Client: The site I'm looking at has an isoleucine exposed at the start of a helix, in a glutaredoxin domain-containing protein from Asteroideae.

The target reads: MSNTKIDDSFSDQWQQWAALSFGYQTALRVKNMVFERPVVVFSKSSCILSHTVKSLFNDFGVNPTIYELDEIARGREIEQALSVLGCSTLPTVFIGGELVGGANEIMSLQLKSGLKPMLIRAGALWV

The starting nanobody reads: QVQLQESGGGLVQAGGSLRLSCAASGNTSGILAIGWYRQAPGKEREFVAAIANTGYPSYADSVKGRFTISRDNAKNTVYLQMNSLKPEDTAVYYCASDNGDYWGQGTQVTVSS

This is the structural model for those sequences.
Amino acid sequence: MSNTKIDDSFSDQWQQWAALSFGYQTALRVKNMVFERPVVVFSKSSCILSHTVKSLFNDFGVNPTIYELDEIARGREIEQALSVLGCSTLPTVFIGGELVGGANEIMSLQLKSGLKPMLIRAGALWV
Amino acid sequence: QVQLQESGGGLVQAGGSLRLSCAASGNTSGILAIGWYRQAPGKEREFVAAIANTGYPSYADSVKGRFTISRDNAKNTVYLQMNSLKPEDTAVYYCASDNGDYWGQGTQVTVSS
């Protein structure tokens, strides 16, 4: 709707995404969700892999914010928007407001010892 | 194209043990994790435990220290060892894979006081 707009500091990526997802309001909602907390996971209540991802973060003492898209209002719109952004599977993980990917990407980062530095950069973990 | 078959449910006294099995068949090469959910009458389905294809386990807080999940890759089977069972553990236990794409039919676990 015409009186809502995307923050200029994120304008290129989020504006392009909003146009593709057919919803400025959906893009704004997702942007707010992923920037409110250092680690955000979009999931469904039946998603086994989300529990694997949660446990990996918990091993660092990080408690991710998890949105169960089958349990929140307009979850289908968010799921479709994430698919357009290139996240075709759940869980979908954001760290520091940036898209990391799904469970495979998180597990790969853990195997390569890349997850901890990413959490530190996002302020989710400090040494 | 994946089938999950649970077994091992039954009636047991509080403090007792049961071992559930989930045998996976079909095209299992793309499965990243297999796990267990449970649902008691009138309650929402809840996560119990899962094990990733790497062997990494995950547990709900309510079962940590009492339940152990393991896998036998040669048999494509995941096991849930349930010790120190409580009446609160009474539920239908469902085996599931990945993003909930495949579910078993469920096996009843009843823990009597």
């Amino acid at each position: 709707m015409s009186n809502t707009k995307i923050d200029d500091s994120f304008s290129d990526q989020w504006q392009q995404w909003a146009a593709l997802s057919f919803g400025y309001q959906t893009a704004l909602r997702v942007k707010n969700m992923v920037f409110e907390r250092p680690v955000v996971v979009f999931s469904k209540s039946s998603c086994i892999l989300s529990h694997t991802v949660k446990s990996l973060f918990n091993d660092f003492g990080v408690n991710p914010t998890i949105y169960e898209l089958d349990e929140i209002a307009r979850g289908r719109e968010i799921e479709q928007a994430l698919s357009v952004l290139g996240c075709s599977t759940l869980p979908t993980v954001f760290i520091g407001g940036e898209l990391v990917g799904g469970a495979n990407e998180i597990m790969s980062l853990q195997l390569k010892s890349g997850l901890k530095p990413m959490l530190i950069r996002a302020g989710a973990l400090w040494v | 194209q994946v089938q999950l078959q649970e077994s091992g449910g039954g009636l047991v006294q509080a403090g007792g043990s049961l071992r559930l099995s989930c045998a996976a068949s079909g095209n299992t090469s793309g499965i990243l994790a297999i796990g267990w959910y449970r649902q008691a009458p009138g309650k929402e389905r809840e996560f119990v435990a899962a094990i990733a294809n790497t062997g990494y386990p995950s547990y709900a807080d309510s079962v940590k220290g009492r339940f152990t999940i393991s896998r036998d890759n040669a048999k494509n089977t995941v096991y849930l060892q349930m010790n120190s069972l409580k009446p609160e553990d009474t539920a239908v236990y469902y085996c599931a894979s990945d993003n909930g794409d495949y579910w078993g039919q469920g096996t009843q676990v009843t823990v009597s006081s």

Consultant: Every structure and binding effect we discuss is computed, not measured. Numbering runs sequentially along each chain, without an antibody scheme. That isoleucine is the target's I48, and the binder's framework Y37 rests against it.

Client: The first round is Y56F/S58G in the binder's CDR2. Y56 lies against target S55 and L56, hydrogen-bonding to D59 and the S55 backbone, while S58 bonds to S55.

Consultant: The variant is predicted to bind much more weakly, and has no reliable pose. Both mutations remove a hydroxyl, probably costing hydrogen bonds, but their effects can't be separated.

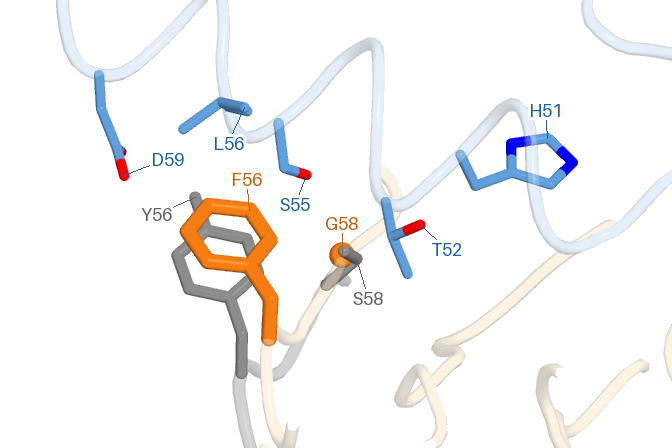
Y56F/S58G near target S55, L56 and D59, with old side chains gray, new ones orange and target residues blue. These views use one predicted model apiece and draw its polar contacts as dashes; the text goes by what most predictions agree on, which may be fewer bonds.

Client: What about A50F, where the CDR2 alanine just grazes target I48?

Consultant: Predicted binding is far weaker, with no trustworthy placement. There is probably no room for a ring.

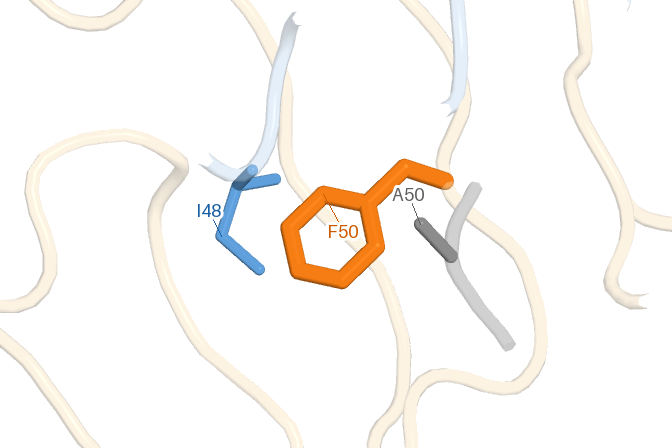
A50F beside target I48.

Client: And A52F? That CDR2 alanine just grazes target T52.

Consultant: It is predicted to bind more tightly and becomes the current lead. The ring packs against target L49, T52, A103 and M107, apparently covering a largely hydrophobic patch that alanine can't reach. Binder Y56 also gains contact with target M107 and a hydrogen bond to the L56 backbone.

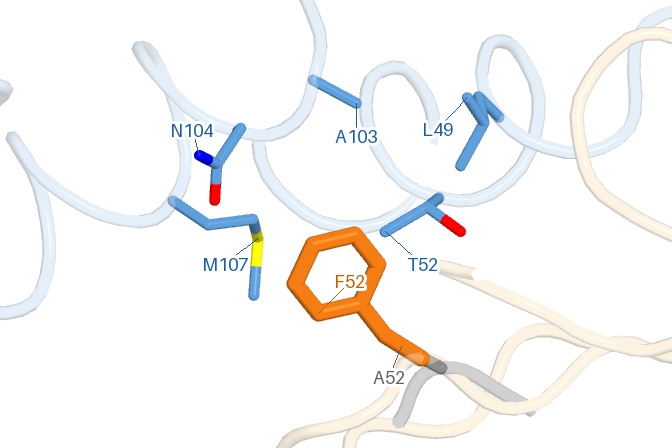
A52F among target L49, T52, A103 and M107.

Client: Next is L32M/N53K. L32 in CDR1 touches target L49 and N104; N53 in CDR2 has no lasting contact.

Consultant: The pair is predicted to bind more tightly, so both join F52 in the current lead. M32 keeps the leucine's partners, and the longer K53 reaches target N104 with a hydrogen bond. That bond may help, but neither mutation is tested alone.

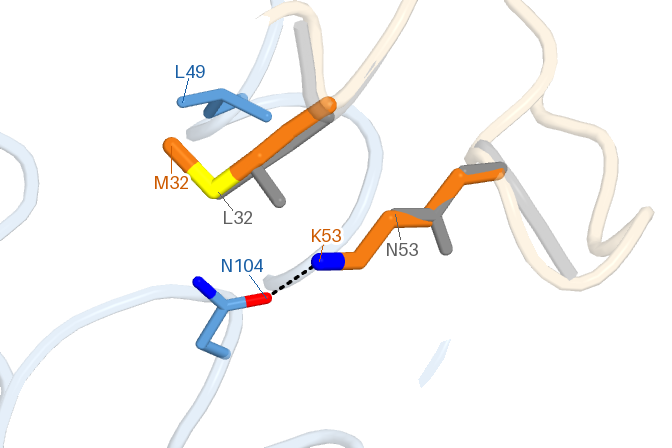
L32M/N53K beside target L49 and N104.

Client: How does S58L fare? The binder's serine now hydrogen-bonds to target S55 and the H51 backbone.

Consultant: It is predicted to bind far more weakly, with no dependable pose. Leucine can't make those side-chain bonds and may crowd the helix.

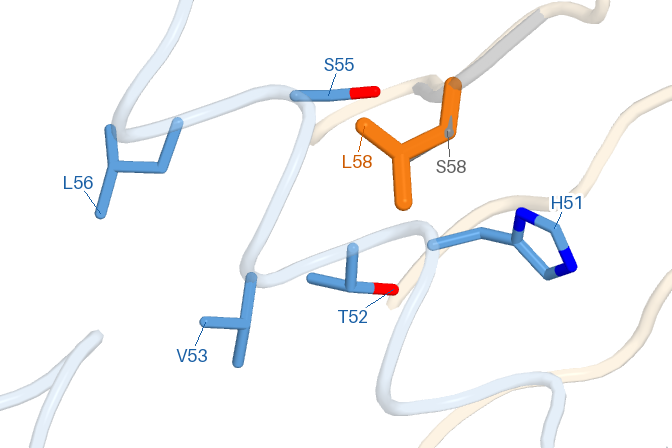
S58L, overlaid on the earlier pose, near target H51 and S55.

Client: In CDR3, G100 only brushes target S46. What does G100N do?

Consultant: Predicted binding is about the same, and the current lead stays. The asparagine finds no stable partner. Binder A50 gains contact with target I48, while hydrogen bonds from binder S58, D98 and N99 to target S55, I48 and L90 disappear. The contacts don't explain why those losses cost so little.

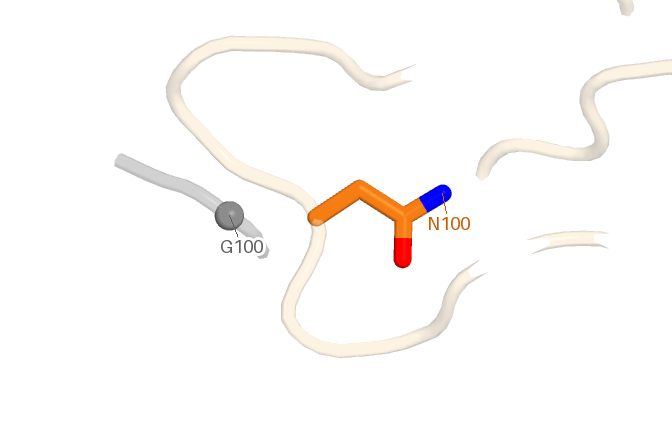
G100N, with the old binder overlaid on the new pose and no target residue close enough to draw.

Client: Then G35L/A96R, in CDR1 and CDR3. Both original residues lightly touch target I48.

Consultant: This is predicted to bind much more weakly, and no convincing complex forms. Either larger side chain could take space that I48 needs, and arginine brings charge to a hydrophobic spot.

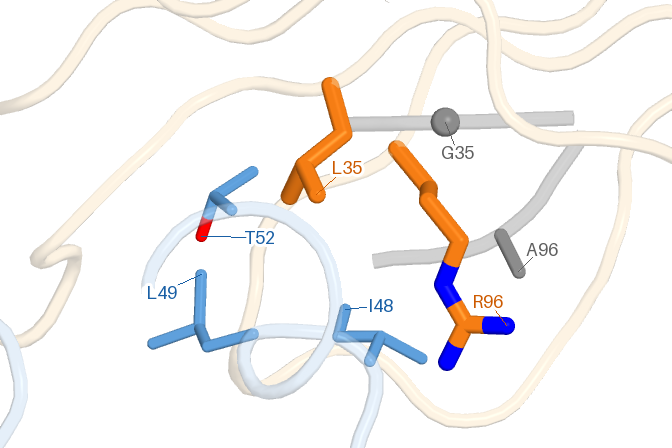
G35L/A96R near target I48, L49 and T52.

Client: What about D98N? This CDR3 aspartate rests on target L49 and makes a backbone-to-backbone hydrogen bond with I48.

Consultant: Predicted binding is essentially unchanged, so D98 stays. The similarly shaped asparagine keeps the same contacts, suggesting the charge is dispensable.

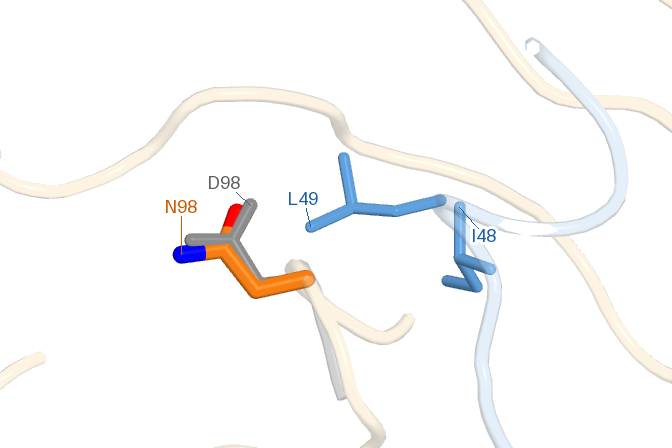
D98N beside target I48 and L49.

Client: And F52P, replacing the binder's ring against target L49, T52, A103 and M107?

Consultant: Far weaker binding is predicted, with the pose left uncertain. Proline probably can't cover that patch, and may distort CDR2.

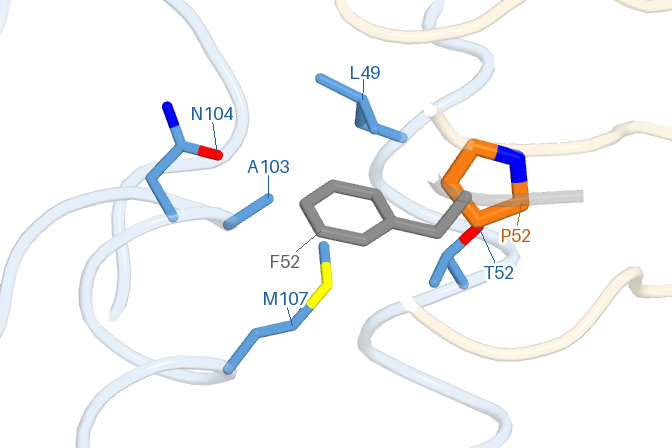
F52P among target L49, T52, A103 and M107.

Client: A33 in CDR1 skims target I48 and L49. What happens with A33W?

Consultant: It is predicted to bind much more weakly and lacks a credible pose. Tryptophan suits a hydrophobic surface chemically, but is probably too large here.

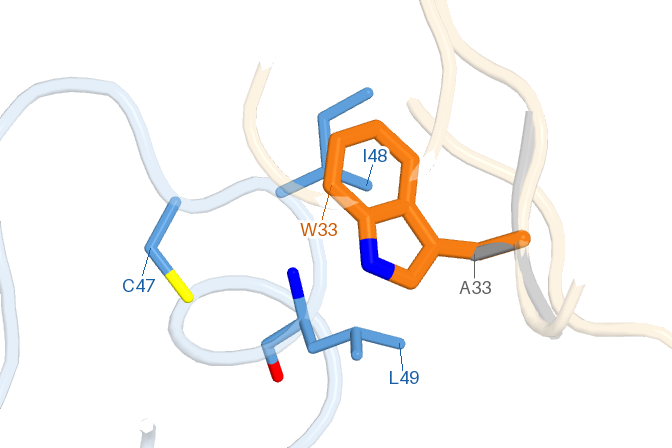
A33W, overlaid on the earlier pose, near target I48 and L49.

Client: How about D98Y, at the binder's contact with target L49 and the I48 backbone?

Consultant: The prediction is for far weaker binding, without a settled placement. The bulky ring may keep the two backbones apart.

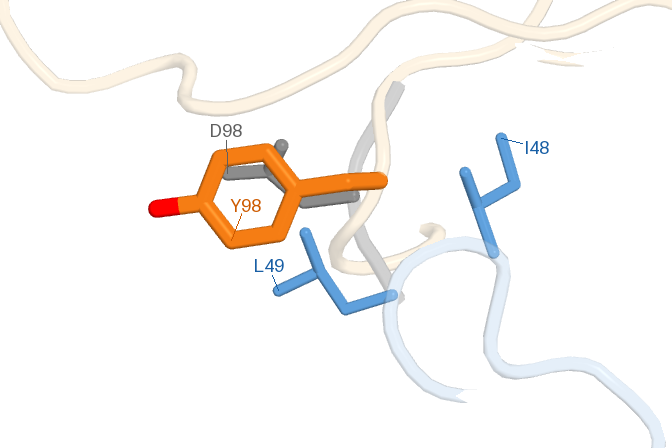
D98Y, overlaid on the earlier pose, beside target I48 and L49.

Client: This round has F52M, again at the binder's ring over target L49, T52, A103 and M107.

Consultant: It is predicted to bind much more weakly. Methionine reaches only target T52 and M107. Binder K53 loses its bond to target N104, and binder Y56 lets go of S55. A broad, rigid ring seems to seat CDR2 better than a flexible chain.

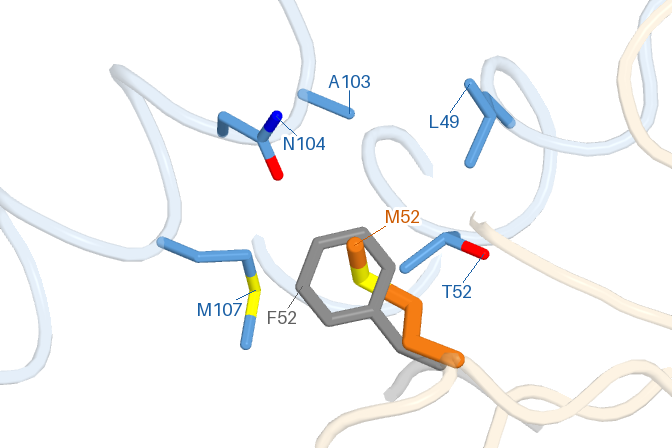
F52M among target L49, T52, A103 and M107.

Client: And D98V, where the binder's aspartate meets target I48 and L49?

Consultant: Predicted binding is far weaker, and the pose is unreliable. Valine's branching may disturb the backbone pairing. With asparagine tolerated and tyrosine not, this position seems to want a compact polar residue.

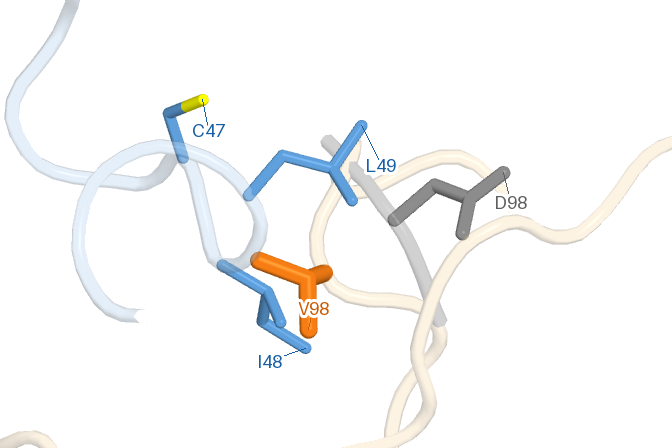
D98V, overlaid on the earlier pose, beside target I48 and L49.

Client: Next comes M32L/F52M. Binder M32 touches target L49 and N104, and F52 covers its patch from L49 to M107.

Consultant: Together they are predicted to bind much more weakly. L32 keeps the same partners, but M52 again meets only target T52 and M107. Binder A33 gains target L49, while binder K53 and S58 lose their bonds to N104 and S55. F52M alone gives a large drop, so it is the likely cause.

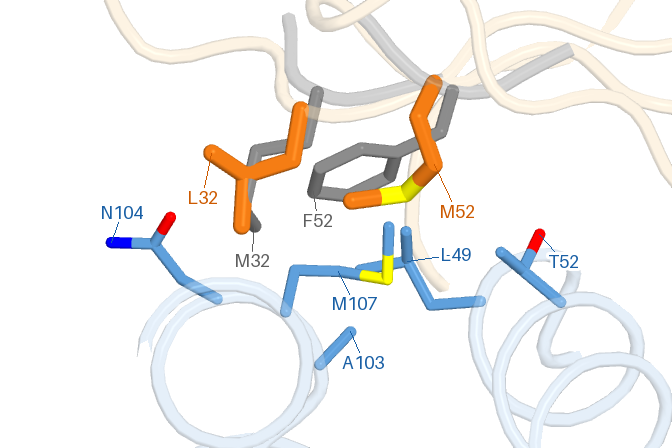
M32L/F52M near target L49, T52, N104 and M107.

Client: What of F52M/S58T? That changes the same binder ring, plus the serine bonded to target H51 and S55.

Consultant: This too is predicted to bind far more weakly. M52 touches target L49, T52 and M107, while T58 packs against H51 and T52 and bonds to T52 instead. Binder A33 gains target L49, but binder K53 and Y56 release N104 and S55. Threonine apparently can't compensate for the missing ring; its own effect is unclear.

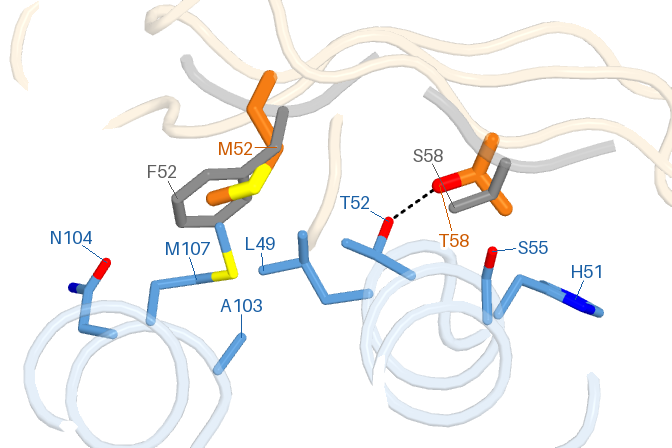
F52M/S58T near target L49, H51, T52, S55 and M107.

Client: S97 in CDR3 only brushes target I48. What does S97Y do?

Consultant: It is predicted to bind more tightly and is carried into the current lead. The tyrosine itself still hardly meets I48. However, binder A96 now packs against I48, and binder D98 adds a backbone bond to target L49, while binder N99 loses its bond to target L90. The benefit may be indirect, through a reshaped CDR3.

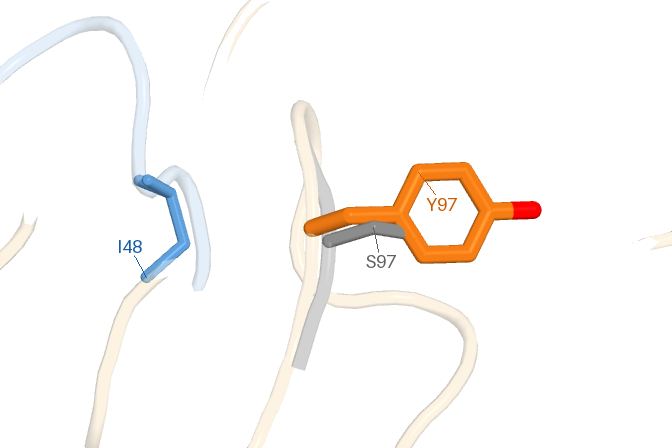
S97Y beside target I48.

Client: And M32S, where the binder's methionine lies against target L49 and N104?

Consultant: Predicted binding stays about level, so M32 remains. Serine hydrogen-bonds to target N104, which binder F52 now also touches. These gains may offset the lost packing.

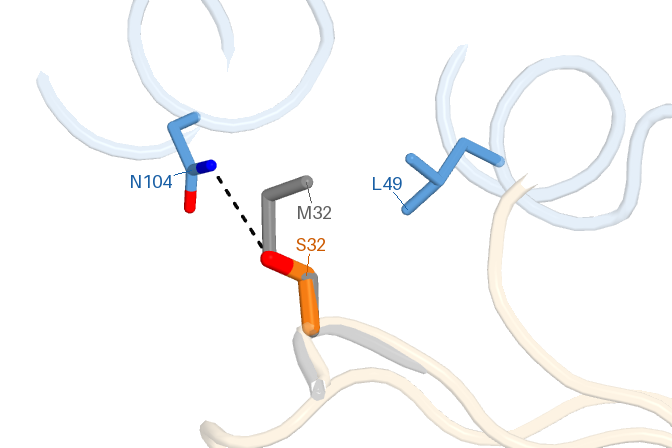
M32S beside target L49 and N104.

Client: How about Y56Q? The binder's tyrosine lies across target T52, S55, L56 and M107, bonding to D59 and the S55 and L56 backbones.

Consultant: It is predicted to bind much more weakly. Glutamine keeps only the contact with target M107. Polarity alone seems insufficient without a ring to cover the surface and position the hydroxyl.

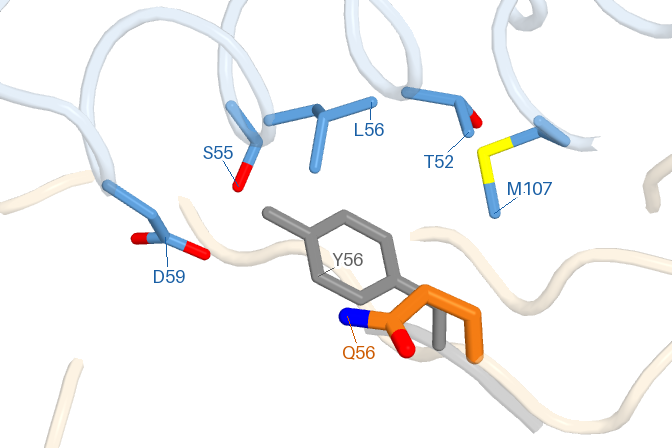
Y56Q near target T52, S55, L56, D59 and M107.

Client: And G35W, at the CDR1 glycine that skims target I48?

Consultant: Far weaker binding is predicted, with no believable pose. As the variant containing G35L also suggests, I48 probably needs the space that glycine leaves.

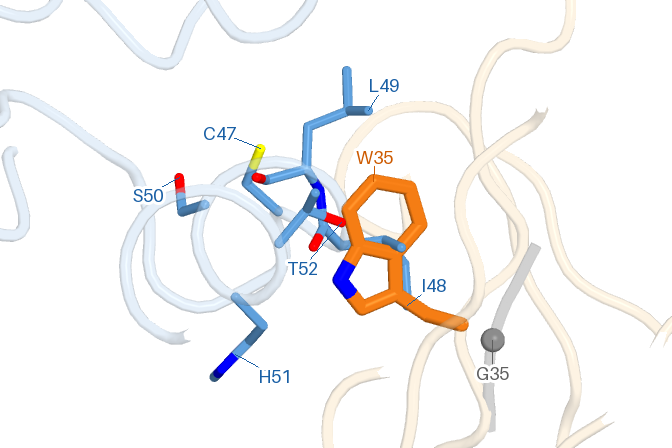
G35W, overlaid on the earlier pose, near target I48, L49 and T52.

Client: Which design comes out best overall?

Consultant: The one carrying L32M/A52F/N53K/S97Y. It is predicted to bind much more tightly than the start, and its modelled interface is confident.

Its sequence is: QVQLQESGGGLVQAGGSLRLSCAASGNTSGIMAIGWYRQAPGKEREFVAAIFKTGYPSYADSVKGRFTISRDNAKNTVYLQMNSLKPEDTAVYYCAYDNGDYWGQGTQVTVSS

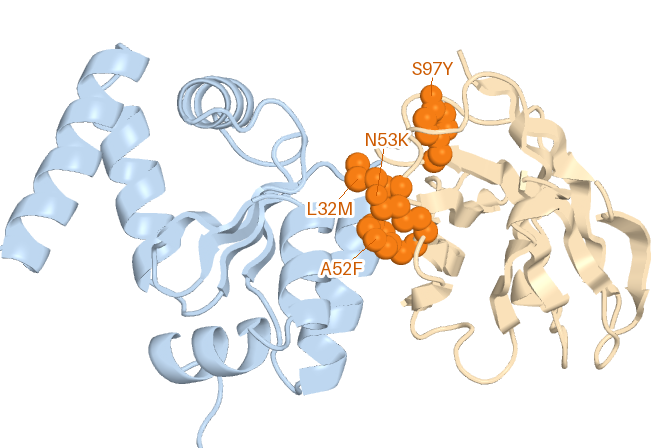
The final complex, with the target pale blue, the binder pale orange and side chains that differ from the start as orange spheres.

Client: So what does this target want from a binder?

Consultant: The predictions favor aromatic rings at binder 52, over target L49, T52 and M107, and at binder 56, where tyrosine also bonds to target D59 and the helix backbone. They favor serine at binder 58, bonding to target H51 and S55, and aspartate or asparagine at binder 98, whose backbone pairs with the target around I48. Framework Y37, R45 and F47 support these contacts at target S46, I48 and H51.

Tyrosine is favored at binder 97, apparently for its effect on the loop. Lysine at binder 53 reaches target N104, though its separate value is unknown, and binder 32 accepts methionine or serine. Avoid bulk at binder 33, 35 and 50, and possibly 96, where small residues seem to leave room for target I48.